Mutations in an antibody Fv modelled against an FlgD Ig-like domain-containing protein

The target is an FlgD Ig-like domain-containing protein from a Gemmatimonadota bacterium.

Target sequence: MREDDPPKGFKLEQNYPNPFNPETRIPFTLDESLFEDGEPPAVSIRIFNILTQYVASPVALRVPGGDRLPVLQMEYPAPGRYEAYWDGRDRNGNLVASGIYLVQMTVGGKKDFIKMFVTK

Starting Fv, with heavy (HC) and light (LC) chains each numbered sequentially: VH: EVQLVESGGGLVQPGGSLRLSCAASGFTLSDYIIHWVRQAPGKGLEWVASIYPLRDITSYADSVKGRFTISADTSKNTAYLQMNSLRAEDTAVYYCARSEITTFPRDDDDSFYWGQGTLVTVSS VL: DIQMTQSPSSLSASVGDRVTITCRASQSDVTDVAWYQQKPGKAPKLLIYSSTKLQSGVPSRFSGSRSGTDFTLTISSLQPEDFATYYCQQDHGIRTTFGQGTKVEIK

The predicted pose of the binder on its target:
Amino acid sequence: MREDDPPKGFKLEQNYPNPFNPETRIPFTLDESLFEDGEPPAVSIRIFNILTQYVASPVALRVPGGDRLPVLQMEYPAPGRYEAYWDGRDRNGNLVASGIYLVQMTVGGKKDFIKMFVTK
Amino acid sequence: EVQLVESGGGLVQPGGSLRLSCAASGFTLSDYIIHWVRQAPGKGLEWVASIYPLRDITSYADSVKGRFTISADTSKNTAYLQMNSLRAEDTAVYYCARSEITTFPRDDDDSFYWGQGTLVTVSS
Amino acid sequence: DIQMTQSPSSLSASVGDRVTITCRASQSDVTDVAWYQQKPGKAPKLLIYSSTKLQSGVPSRFSGSRSGTDFTLTISSLQPEDFATYYCQQDHGIRTTFGQGTKVEIK
């Protein structure tokens, strides 16, 4: 038996809609444990194609000072459930191809992934 | 104690094949991303391949794609690098390393813990 | 692919000198960089993670910083054991990229 499950501190949830065309929302939850040292957690969310090449980062929704900015080292003010938004475009502004994409969420040193499916 | 022990290196002719093993102890391999990184004599570090067993995600550097296959056997707590169609430029010390997917309560790392390396020499 | 352009490729310094090594990421999504020290015949040793955080057991003379896509490793007062090669690494996904290395030599 594992001695202790590592504290996750966050949960990356399945995007909706999934599959999607061209836009989706990516829900996630930040647990109270991330705020215990008094320093707001910095969150990064990155989208990769199936070849694991970086495509884009979704933008934050309803985050004071960070609304509609890419979620890259974004400080969140409080525990709770949040969403990020992706318009289905890469960093050059082009709509991405149909297929499987990976979403990575990073908080501190912890990472997790989900798969999502773009349709046309 | 966390350890990664590479094995399986050796001398092989161009066009040959070799399988490297990375035996993990002190942690559950499937909880981490496992990497192979190589270093040619006198050269810098070059990432080769990665696997995240829990999510069944693999990735390869362009220089090895199609020739190398990374895999893991979670029941043996071991990762593997199958190297086919070897070339002289694949000669290097091959390290396995892990990066954190989850953080132990006392050690927050988002970077690599390294094995000792195993030498692969591709030469006629 | 992400490139990590490390400079300088080598430098000469004396014990006690302040040493600065820089990496520039080719993409703005790179926000976290690790720094490693490597001595001949040994695996790399982690010094700095998450761009600015000091690894346990690493002397406080080592520090890291970030300004945009520029990442810096600083050794505030070089010691004899610090003569080595240093690498930056971006590791913000399953793919990773290393800088070409900076050899720090005794003057």

All structures and outcomes here are computed predictions, and none has been tested experimentally.

The first variant, HC p.Glu100Gln/p.Phe104Lys, is predicted to bind better than the start. Both mutations lie in CDR-H3. Gln100 only grazes target Gly109 and Lys111, as the glutamate did, while Lys104 brushes target Pro6, Ser33, Glu36 and Lys110 where the phenylalanine had no consistent partner. Such light contacts hardly explain the gain, but both mutations are carried forward.

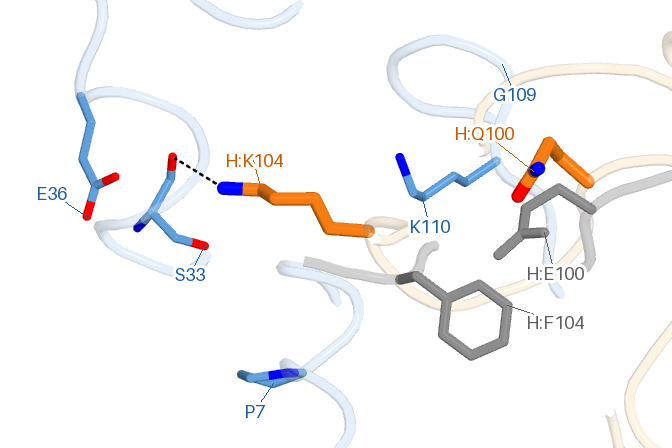
HC p.Glu100Gln/p.Phe104Lys near target Pro7, Ser33, Glu36, Gly109 and Lys110, with old side chains gray, new ones orange and target residues blue. Here and below, any dashes link polar atoms that lie close in one sampled model; some don't hold up in repeat predictions, and the text doesn't count them.

For LC p.Asp91Asn/p.Ile94Val, predicted binding falls sharply, and the complex cannot be placed reliably. In the best design so far, these CDR-L3 residues make a salt bridge to target Lys111 (Asp91) and rest against target Thr52 and Phe113 (Ile94). The amide removes the charge and valine shortens the hydrophobic reach, so either could be responsible.

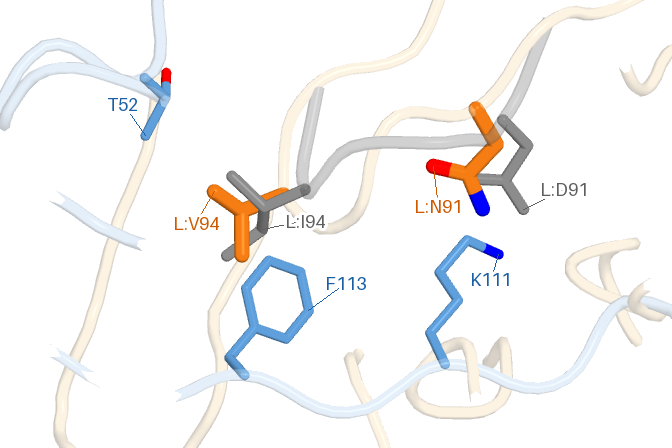
LC p.Asp91Asn/p.Ile94Val overlaid on the earlier pose, with target Thr52, Lys111 and Phe113.

With HC p.Tyr52Arg and LC p.Thr31Ile, binding is expected to drop steeply, and no dependable pose emerges. HC Tyr52 in CDR-H2 lies against target Phe113, an aromatic pairing that arginine may reproduce poorly. LC Thr31 in CDR-L1 hydrogen bonds to target Arg46 and touches Gln73, and isoleucine lacks the hydroxyl for such a bond.

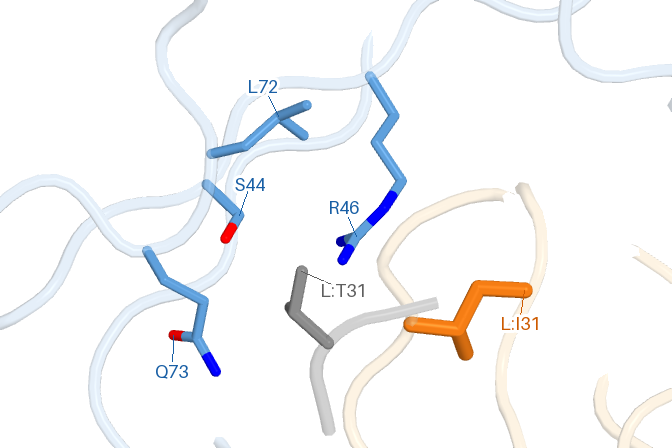
LC p.Thr31Ile with target Ser44, Arg46, Leu72 and Gln73.

LC p.Asp91Phe/p.Ile94Phe is predicted to be a much worse binder, with no settled placement. Again the salt bridge to target Lys111 is forfeited, and a ring at LC 94 may not fit where isoleucine meets target Thr52 and Phe113. Neither the conservative pair nor the aromatic pair is tolerated.

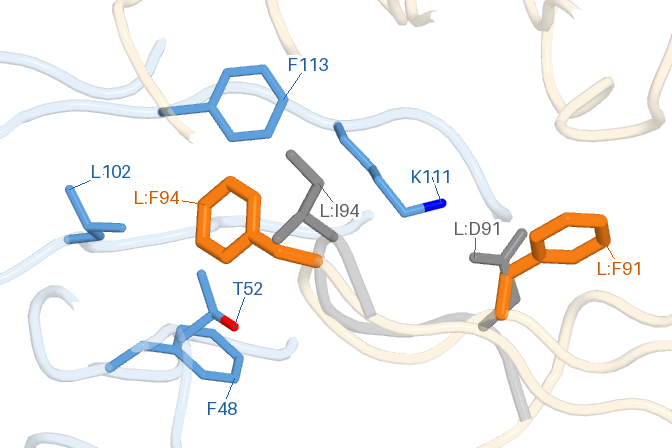
LC p.Asp91Phe/p.Ile94Phe with target Phe48, Thr52, Leu102, Lys111 and Phe113.

For HC p.Thr28Trp/p.Arg55Asn, modelled binding weakens greatly and the pose is uncertain. HC Thr28 in CDR-H1 has no regular contact. HC Arg55 in CDR-H2 forms a salt bridge with target Asp112, lies along Phe113 and hydrogen bonds to its backbone. Short, neutral asparagine is therefore the likelier cause, though the tryptophan is not cleared.

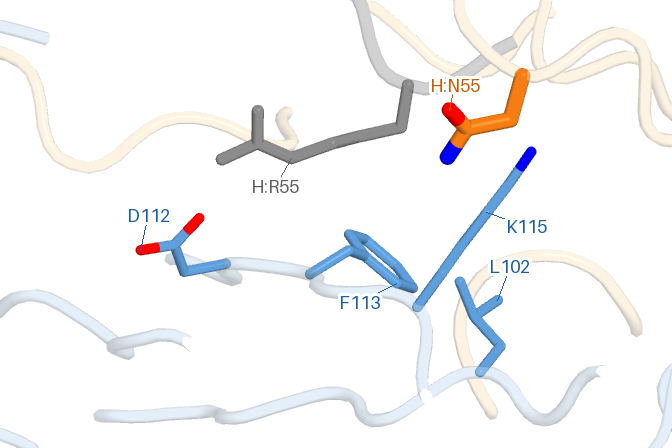
HC p.Arg55Asn with target Leu102, Asp112, Phe113 and Lys115.

If HC p.Ile101Pro/p.Lys104Trp is applied, predicted binding goes down a long way, without a credible pose. The original residues touch the target only lightly, HC Ile101 at Lys110 and Lys111, so lost contacts explain little. Proline may distort CDR-H3, or tryptophan may be hard to accommodate.

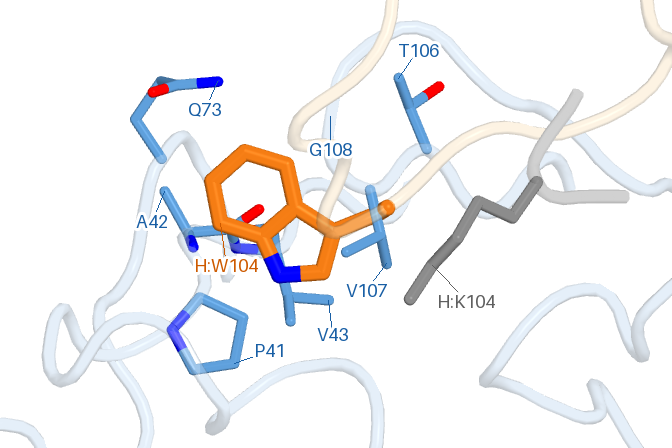
HC p.Lys104Trp overlaid on the earlier pose, with target Pro41, Val43, Gln73, Thr106 and Val107.

HC p.Thr103Asp with LC p.Arg95Tyr gives a worse predicted binder. HC 103 trades its contact with target Lys8 for a salt bridge to Lys110. In CDR-L3, however, Arg95 had both hydrogen bonded to and leaned on target Thr52, which the tyrosine scarcely reaches. That loss may outweigh the new ion pair.

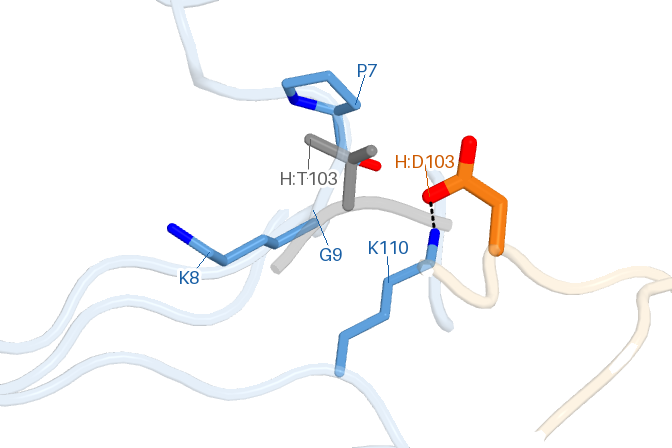
HC p.Thr103Asp with target Pro7, Lys8, Gly9 and Lys110.

For HC p.Gln100Lys with LC p.Asp29Glu, the computed strength of binding shrinks and the pose becomes unreliable. LC Asp29 in CDR-L1 holds target Arg46 by a salt bridge and a hydrogen bond from its own backbone, and sits against target Tyr54. Glutamate keeps the charge but may overreach, while HC Lys100 would bring positive charge close to target Lys111.

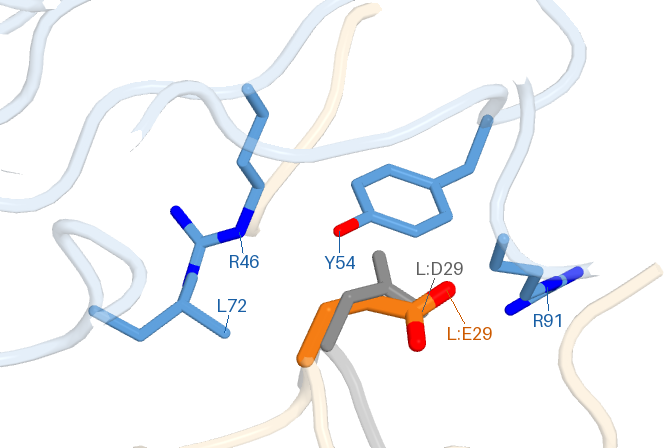
LC p.Asp29Glu with target Arg46, Tyr54, Leu72 and Arg91.

With HC p.Asp56Ala and LC p.Ser50Ile, predicted binding stays about level. HC 56 skims target Lys115 before and after, and LC Ile50 in CDR-L2 just reaches target Gly108 and Gly109, where serine had no lasting contact. Elsewhere, the HC Arg55 backbone gains a hydrogen bond to target Lys115 and HC Gln100 settles against target Lys110. With no net benefit, neither mutation is kept.

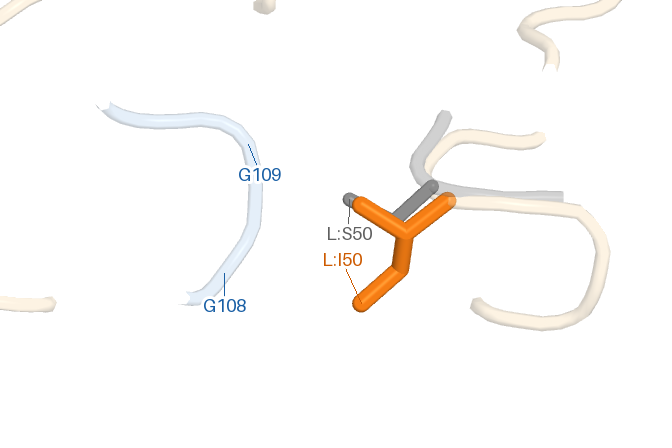
LC p.Ser50Ile with target Gly108 and Gly109.

HC p.Ile101Ser/p.Lys104Tyr is probably neutral for modelled binding and is also set aside. Ser101 stays peripheral, near target Gly109 and Lys110, while Tyr104 nestles against target Leu34, Val107, Gly108 and Lys110. Added contact thus need not bring a gain. Since an aromatic ring fits here, proline looks the likelier problem in the earlier proline and tryptophan pair.

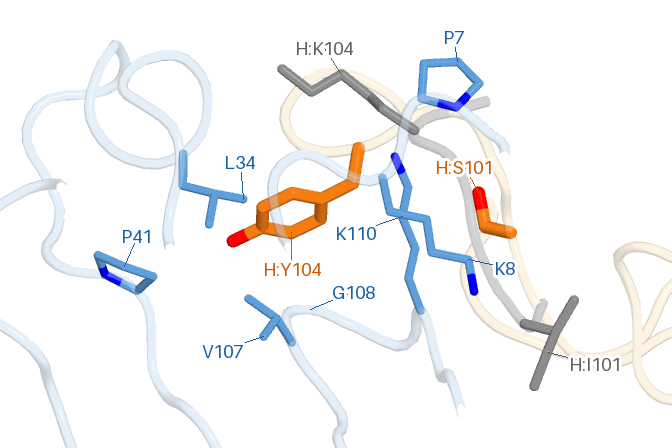
HC p.Ile101Ser/p.Lys104Tyr with target Lys8, Leu34, Val107, Gly108 and Lys110.

For HC p.Ile101Asp/p.Thr102Asp, predicted binding grows, and this becomes the best design so far. Two marginal CDR-H3 positions now engage. The Asp101 backbone hydrogen bonds to target Lys110. Asp102 bonds through its backbone to target Lys8, lies against Lys110 and Lys111, and bonds to the Lys111 backbone.

The rest of the loop follows: HC Gln100 bonds to the target Gly109 backbone, the HC Lys104 backbone bonds to target Lys110, and HC Pro105 meets target Pro7, although HC Ile57 loses target Phe113. Acidic residues plausibly suit this lysine-rich patch, but the new links are hydrogen bonds rather than salt bridges, which suggests a better seated loop.

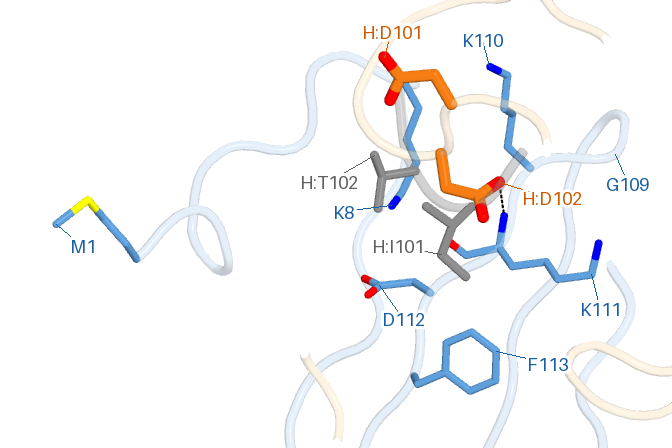
HC p.Ile101Asp/p.Thr102Asp with target Lys8, Gly109, Lys110, Lys111 and Phe113.

If LC p.Asp32Phe/p.Ser50Asn is added, binding is predicted to decline severely, leaving no trustworthy pose. LC Asp32 sits at the edge of target Gln73 and Thr106, a polar spot that a phenyl ring may crowd. LC Ser50 by now hydrogen bonds to the target Gly109 backbone, but isoleucine was tolerated there earlier, so suspicion leans toward the phenylalanine.

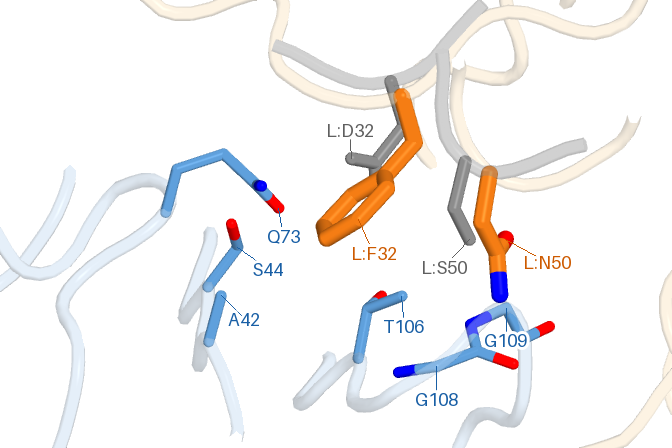
LC p.Asp32Phe/p.Ser50Asn overlaid on the earlier pose, with target Gln73, Thr106, Gly108 and Gly109.

HC p.Asp101Pro with LC p.Asp91Thr is a far worse predicted binder, again without a secure placement. Proline restricts a backbone that now bonds to target Lys110, and threonine cannot replace the salt bridge to target Lys111. Both positions have featured in large losses before, so the blame cannot be divided.

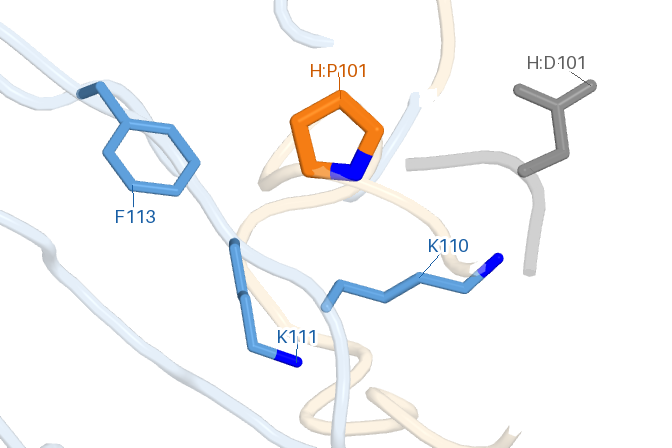
HC p.Asp101Pro overlaid on the earlier pose, with target Lys110, Lys111 and Phe113.

For HC p.Ile57Val with LC p.Gly93Tyr, expected binding drops heavily and the model finds no convincing pose. Valine trims the CDR-H2 side chain that touches target Leu102. The larger change is in CDR-L3, where Gly93 lies close to target Gln104, Lys111 and Phe113. Tyrosine may lack room there, or the loop may need glycine's flexibility.

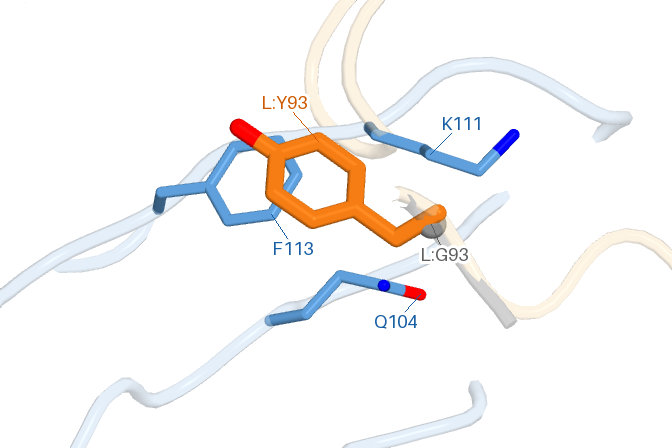
LC p.Gly93Tyr overlaid on the earlier pose, with target Gln104, Lys111 and Phe113.

With LC p.Val30Ile/p.Ser50Thr, predicted binding goes up, and both mutations are kept. LC 30 in CDR-L1 has no persistent target contact as either residue, and LC Thr50 gives up the serine's bond to the target Gly109 backbone for a light touch on Gly108 and Gly109. The contacts do not account for the improvement, which might come from better support of the loops.

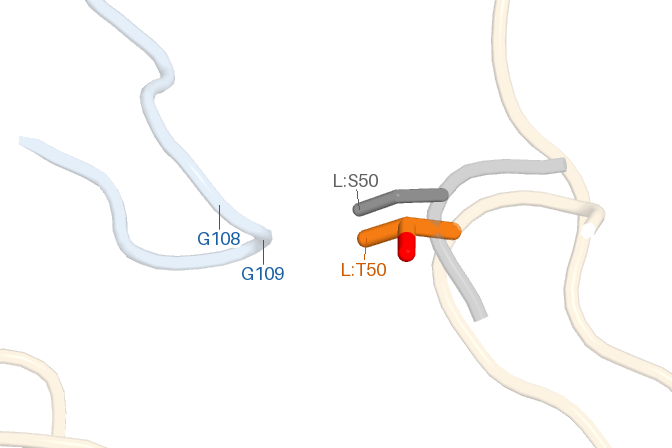
LC p.Ser50Thr with target Gly108 and Gly109.

HC p.Gln100Glu with LC p.Gln27Glu is predicted to bind much worse. LC Glu27 in CDR-L1 gains a salt bridge to target Arg91, where glutamine only brushed target Tyr54. But restoring HC Glu100 removes the hydrogen bond to the target Gly109 backbone, perhaps because a carboxylate cannot donate one. HC Asp102 also loses its bond to the target Lys111 backbone, and HC Pro105 leaves target Lys8. A loosened CDR-H3 seems to cost more than the salt bridge returns.

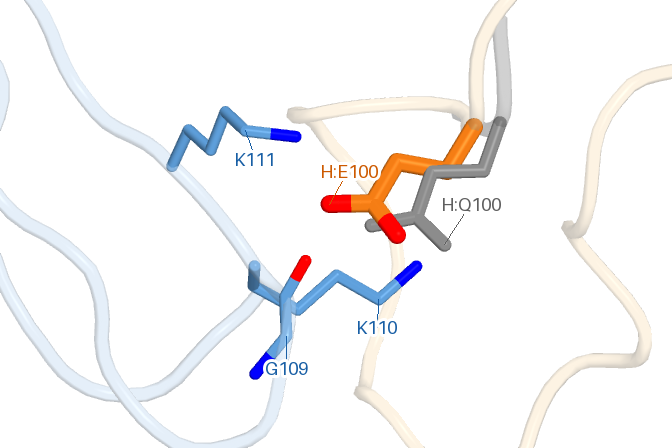
HC p.Gln100Glu with target Gly109, Lys110 and Lys111.

The best design overall carries HC p.Glu100Gln/p.Ile101Asp/p.Thr102Asp/p.Phe104Lys and LC p.Val30Ile/p.Ser50Thr. It is predicted to bind far better than the start, with a confidently modelled interface.

Final sequence: VH: EVQLVESGGGLVQPGGSLRLSCAASGFTLSDYIIHWVRQAPGKGLEWVASIYPLRDITSYADSVKGRFTISADTSKNTAYLQMNSLRAEDTAVYYCARSQDDTKPRDDDDSFYWGQGTLVTVSS VL: DIQMTQSPSSLSASVGDRVTITCRASQSDITDVAWYQQKPGKAPKLLIYTSTKLQSGVPSRFSGSRSGTDFTLTISSLQPEDFATYYCQQDHGIRTTFGQGTKVEIK

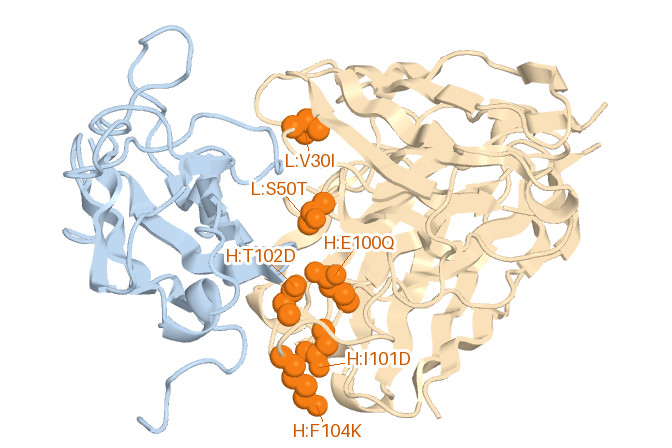
The final complex, with the target pale blue, the binder pale orange and side chains that differ from the start as orange spheres.

The predictions favor a binder that meets target Gly109, Lys110 and Lys111 with a polar, acidic CDR-H3: an amide at HC 100, aspartates at HC 101 and 102, and HC Asp110 pairing with target Lys110. LC Asp91 supplies the counter-charge for target Lys111. Around target Phe113 and Leu102, they favor keeping the hydrophobic and aromatic surface of HC Ile33, Tyr52 and Ile57, along with the long side chain of HC Arg55. Target Thr52 takes hydrogen bonds from HC Ser59 and LC Arg95 and nonpolar contact from LC Ile94, while target Arg46 and Gln73 are served by polar LC Asp29, Thr31, Asp32 and His92.

Because mutations came in pairs, the cautions are inferences. The predictions argue against neutralizing LC 91, proline at HC 101, a charge at HC 100, and bulky rings at LC 32 or 93. They also discourage giving up established hydrogen bonds in exchange for a new salt bridge.